Scientist: The starting design is an 83-residue minibinder against a SnoaL-like domain from Candidatus Nitrosocosmicus franklandus.

Target sequence: MARDYLSDNFSYVSPVNSFDNPESYLKYFERQYQIRGLTKLDFKKVFTEEKDVCILQEYDSQIMCFWIKVDDNEKINSIRAILDPRPFMQPK

Starting design: KKKKKEARRRRRERLSAHQRAIRRFYMFQAHSQIGYVVRQMMDRAREERKGGPLSEEEEEEIRRRLEEMLDEAEDAVDELLDR

Computed backbone of the complex, before any changes:
């Protein structure tokens, strides 16, 4: 279950939106799978320093960077997404 | 099946802290996407049953497909970490 990977106090932040709980994050991204399709399990590059991991990944023809923190129970506690918000702000 | 599961466990024990975090992120994405796919399968099967319960054959087939997708995802993530 995807929920089992997230801590109870999990948070997500991006230039487009934010969620302060795992359920809202999961619901939002399920909708994105429906609209934009599934993503390839792949990365372009990974940057690591101390306890931080940043993953550069392509999704829907856009490059995104995910700054991920994992807690002491090995649950994902925080994801901060760095992306170009312009596709979400421009009229079709 | 049992040998493959044990080999995966030994590989996970050798991963660095950073590699474990990367693995968790991609296994999380895999489970999230596979959960969506399984829900679509269940919704389609229930629609054919007009909302009634799934047959044992339908449940078994969906479970088999779930296990297959998870196995493939774990292999893909393992290959990703070997790069």
């Amino acid at each position: 279950m995807a929920r089992d990977y997230l801590s109870d106090n999990f948070s997500y932040v991006s230039p487009v939106n934010s969620f302060d709980n795992p359920e809202s994050y999961l619901k939002y991204f399920e909708r994105q799978y429906q609209i934009r399709g599934l993503t390839k399990l792949d990365f372009k590059k990974v940057f690591t320093e101390e306890k931080d991991v940043c993953i550069l990944q392509e999704y829907d023809s856009q490059i995104m960077c995910f700054w991920i923190k994992v807690d002491d129970n090995e649950k994902i506690n925080s994801i901060r997404a760095i992306l170009d918000p312009r596709p979400f702000m421009q009229p079709k | 099946k049992k040998k493959k599961k044990e080999a995966r466990r030994r590989r996970r024990e050798r991963l660095s802290a950073h590699q474990r975090a990367i693995r968790r992120f991609y296994m999380f994405q895999a489970h999230s996407q596979i959960g969506y796919v399984v829900r679509q399968m269940m919704d389609r099967a229930r629609e054919e049953r007009k909302g009634g319960p799934l047959s044992e054959e339908e449940e078994e087939e969906i479970r088999r497909r779930l296990e297959e997708m998870l196995d493939e995802a774990e292999d893909a993530v393992d290959e990703l970490l070997d790069r």

How does it sit?

Colleague: The structures and binding effects here all come from prediction, not measurement. The binder's second helix makes most of the contacts. Its I22, F25 and Y26 lie against the target's strands, while F28, H31, S32 and Y36 meet the target's helices. Farther along the binder, L80 and R83 reach target D42 and F43.

Scientist: Does F28R improve complementarity at the interface?

Colleague: No, predicted binding worsens sharply. Binder F28 nestles among target A2, Y5, L6, Y25, L26 and I76, and with arginine there is no reliable placement for the binder. That largely nonpolar pocket probably cannot accommodate a charge.

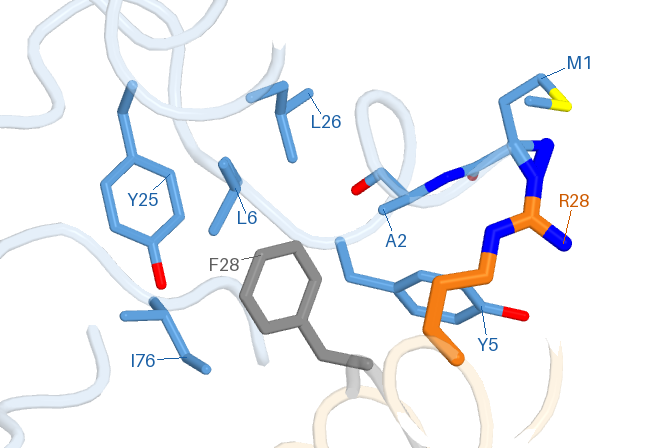
F28R beside target Y5, L6, Y25 and I76, with the old side chain gray, the new one orange and target residues blue. Here and below, any dashes link polar atoms that lie close in one sampled model; the text follows the consensus of the predictions, so the two can differ.

Scientist: Is binding enhanced by the variant with H31L and R83F?

Colleague: No, it is predicted to diminish. Leucine keeps the histidine's packing on target M1, A2 and Y5 but cannot hydrogen-bond to Y5. Phenylalanine gives up the arginine's salt bridge to target D42 and its bond to the F43 backbone, finding no lasting contact instead. Either change could be responsible.

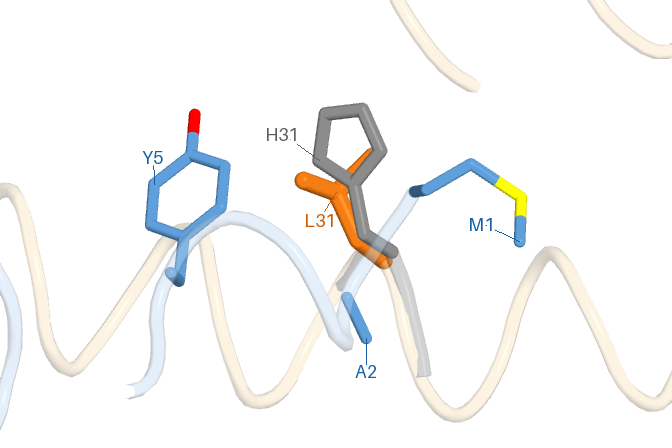
H31L with target M1, A2 and Y5.

Scientist: Could A73V cost the binder some of its grip?

Colleague: No, the modelled grip stays about as before. The alanine, in the third helix, only grazes target L41, and valine has no consistent partner, so this position seems peripheral. The starting design remains the running best.

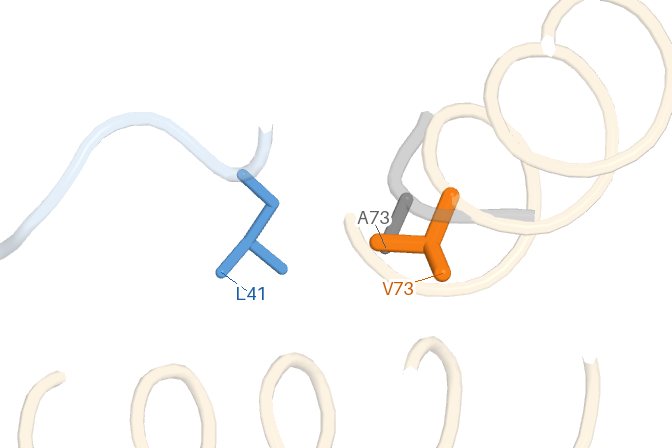
A73V near target L41.

Scientist: Comment on whether F25V favours or disfavours binding.

Colleague: It favours predicted binding. Phenylalanine touches target I55, F66, I68 and I79. Valine keeps I55 and I68 and trades the others for F43 and V53, while binder Q29 gains contact with target L41 and F43. A smaller nonpolar group may let the helix settle better against the strands. This variant becomes the running best.

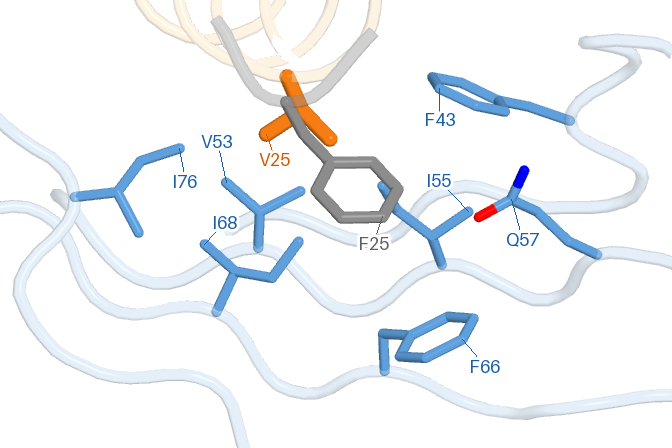
F25V among target F43, V53, I55, F66 and I68.

Scientist: Do F28Y and Q33I together improve complementarity?

Colleague: No, computed binding is far worse, and the binder's position becomes uncertain. Tyrosine brings a hydroxyl to the nonpolar pocket around target L6 and I76. Isoleucine replaces a glutamine that rests on target Y33 and L38 and hydrogen-bonds to the T39 backbone. Both are plausible liabilities.

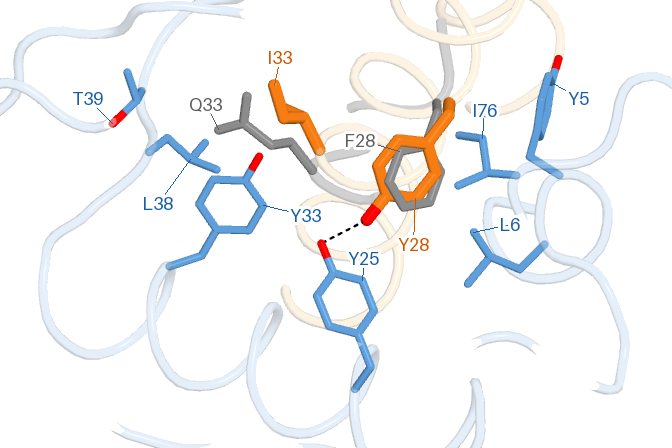
F28Y and Q33I with target Y5, L6, Y33, L38 and T39.

Scientist: Is binding enhanced by F28Q with R39M?

Colleague: No, it is predicted to fall steeply, and no dependable arrangement of the complex emerges. Glutamine puts a polar amide in the ring's place, echoing the trouble with arginine. But methionine also removes binder R39's salt bridge to target E30, so the blame cannot be assigned.

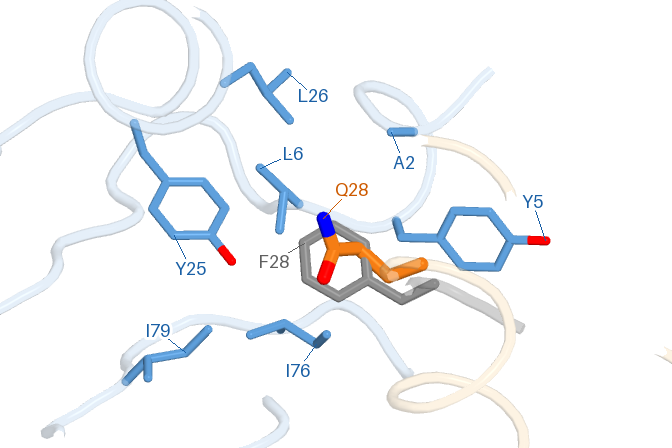
F28Q with target A2, Y5, L6, Y25 and I76.

Scientist: Could Q33L with L80I loosen the grip?

Colleague: Yes, the predicted grip loosens greatly. Binder L33 keeps target Y33 and L38 and spreads along T39, K40 and L41, but loses the hydrogen bond to the T39 backbone. Binder I80 meets target F43, as leucine does. The lost bond may matter, though the contacts hardly explain so large a drop.

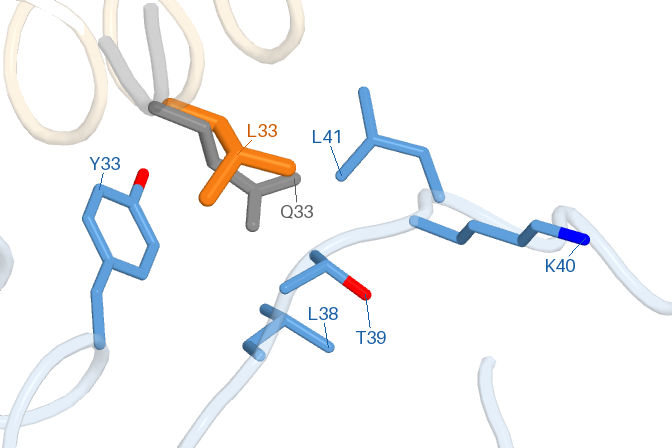
Q33L with target Y33, L38, T39, K40 and L41.

Scientist: Does V25F with S32N favour or disfavour binding?

Colleague: It strongly disfavours binding in the prediction. The restored phenylalanine reaches target I79 but abandons F43 and V53. Asparagine keeps the serine's hydrogen bond to target Y33 and adds contact with A2. Undoing the valine probably hurts, but the asparagine may contribute too.

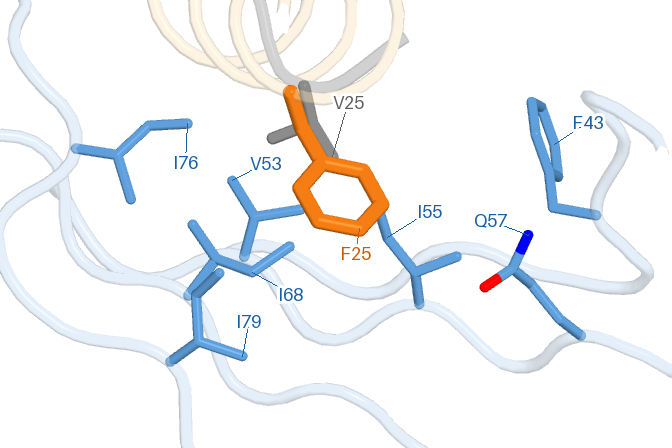
V25F among target F43, V53, I55, I68 and I79.

Scientist: Do H31R and L70A improve the fit?

Colleague: No, modelled binding worsens. Arginine stays against target A2 and Y5 but loses M1, and shortening binder L70 removes its faint touch on that same methionine. Leaving M1 less covered might be the cost, whichever change matters more.

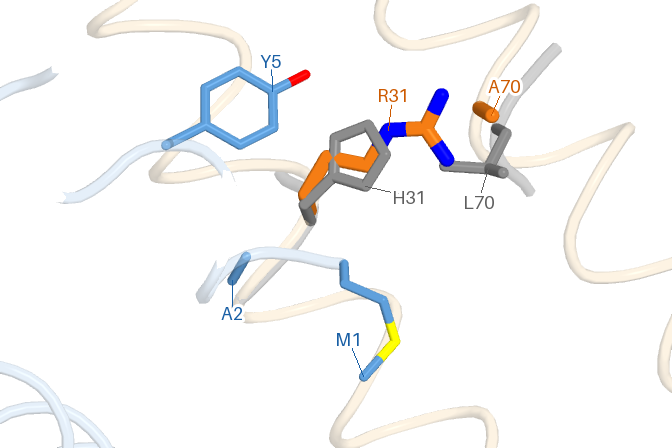
H31R and L70A near target M1, A2 and Y5.

Scientist: Is binding enhanced by V37I with L80F?

Colleague: No, the prediction has it diminished. Isoleucine turns a glancing contact with target L38 into proper packing, and phenylalanine adds target V46 to the leucine's F43. These extra contacts do not account for the decline.

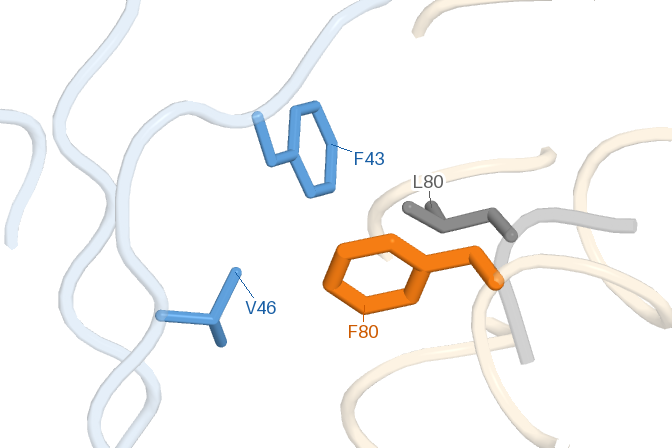
L80F with target F43 and V46.

Scientist: Could R24V cost some grip?

Colleague: Yes, the computed grip loosens. Arginine lies against target V70 and E74, with a salt bridge and a backbone hydrogen bond to E74. Valine keeps the packing and adds target I76 but forms neither bond. Elsewhere, binder V25 loses target I55 and binder Y26 loses target L41. Valine branches close to the backbone, so it may shift how the helix sits.

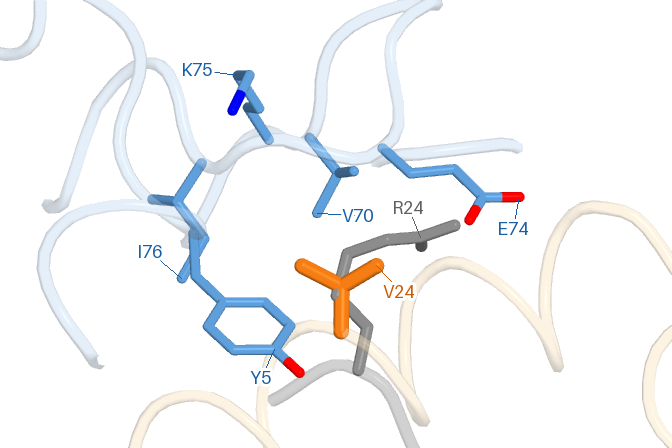
R24V with target V70, E74 and I76.

Scientist: Comment on how A21L with S32M affects binding.

Colleague: The pair favours predicted binding. Alanine only brushes target T48 and V53, whereas leucine packs against both, plus K51 and V70. Methionine gives up the serine's hydrogen bond to target Y33 but lies against A2, Y25, L26, F29 and Y33. Both appear to fill spare room with nonpolar bulk, though their shares are unknown. They join V25 in the running best.

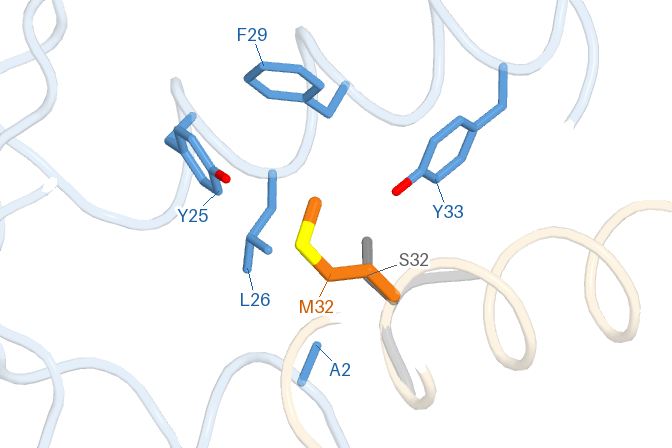
S32M among target A2, Y25, L26, F29 and Y33.

Scientist: Do L21A and M32Q improve complementarity?

Colleague: No, predicted binding worsens. Alanine surrenders the leucine's packing around target V53 and V70. Glutamine, close to methionine in length but polar, keeps target A2, L26 and Y33 and loses the rings of Y25 and F29. That fits a preference for nonpolar bulk, without showing which site counts more.

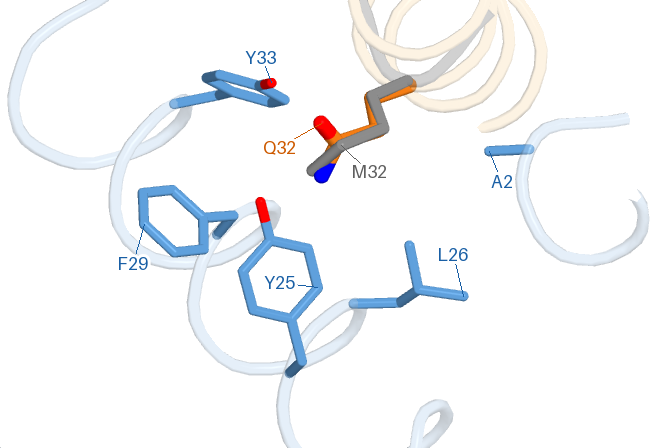
M32Q among target A2, Y25, L26, F29 and Y33.

Scientist: Is binding enhanced by H18S with R24A?

Colleague: No, it is predicted to be essentially unaltered. Serine keeps the histidine's hydrogen bond to target T48, without the packing. In the running best, binder R24 rests on target Y5 and E74 and bonds to the E74 backbone, while alanine merely skims Y5. Neither large side chain seems essential.

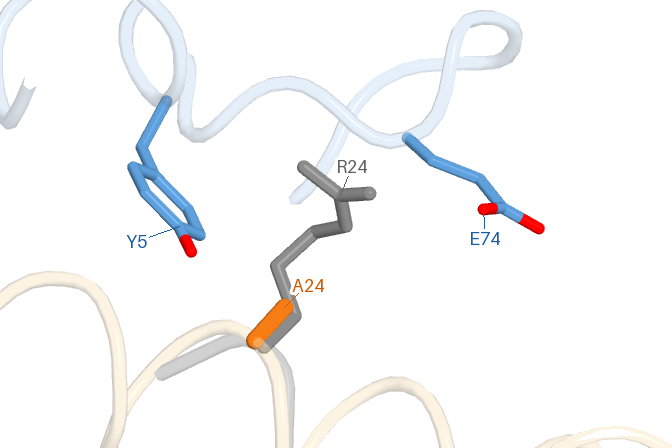
R24A with target Y5 and E74.

Scientist: Could R24L weaken the grip?

Colleague: No, the expected grip stays much the same. Leucine keeps target Y5 and exchanges E74 for V70. The bond to E74 looks dispensable here, so valine's setback may reflect its shape or the earlier design it sits in.

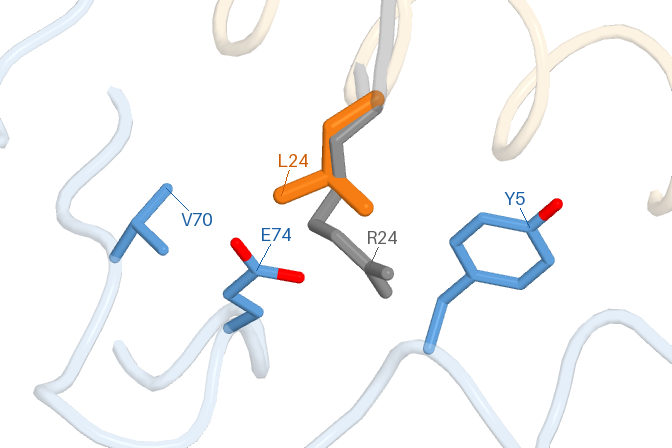
R24L with target Y5, V70 and E74.

Scientist: Does R24A alone favour or disfavour binding?

Colleague: Neither, according to the prediction. Alanine again loses target E74 and scarcely reaches Y5. The matching result with and without H18S suggests that the serine is roughly neutral too. The running best keeps H18 and R24.

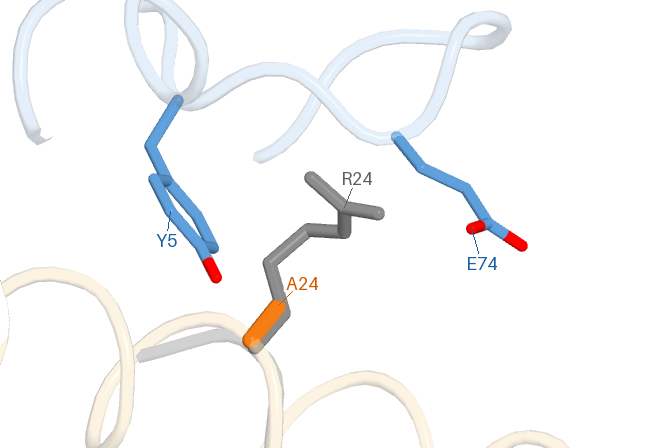
R24A near target Y5 and E74.

Scientist: Does F28L improve complementarity?

Colleague: No, modelled binding is about unchanged. Leucine loses target Y25 but keeps A2, Y5, L6 and I76. The pocket apparently needs a nonpolar occupant, though not necessarily an aromatic one. F28 stays.

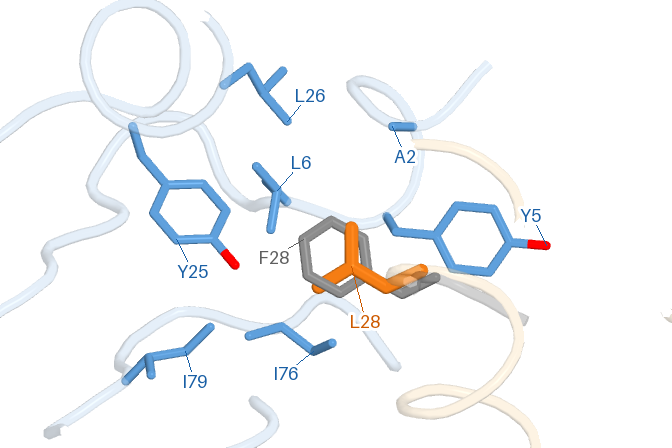
F28L among target A2, Y5, L6, Y25 and I76.

Scientist: Which design comes out best overall?

Colleague: The one carrying A21L, F25V and S32M, which is predicted to bind far better than the start, with a confidently modelled interface.

Its sequence: KKKKKEARRRRRERLSAHQRLIRRVYMFQAHMQIGYVVRQMMDRAREERKGGPLSEEEEEEIRRRLEEMLDEAEDAVDELLDR

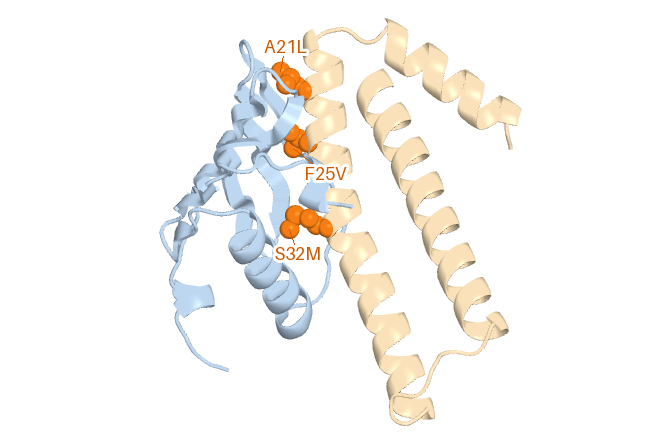
The whole final complex, with the target pale blue, the binder pale orange and side chains that differ from the start as orange spheres.

Scientist: So what does this target want from a binder?

Colleague: The predictions favour a helix presenting well-sized nonpolar side chains. Binder position 28 takes phenylalanine or leucine in the pocket around target Y5, L6 and I76. Position 25 prefers compact valine to phenylalanine against target F43, V53, I55 and I68. Leucine at 21, facing target V53 and V70, and methionine at 32, among target Y25, F29 and Y33, are favoured as a pair.

Around that core, the best design keeps polar links from binder H31 to target Y5, binder Q33 to the target T39 backbone and binder R39 to target E30. Variants replacing these fare worse, though always alongside another change. Binder positions 18, 24 and 73 allow more freedom, apart from valine at 24.

The predictions argue against a charge at binder position 28, and probably against polar groups there too. They also discourage adding bulk just to gain contacts, since a side chain can touch more of the target without improving modelled binding.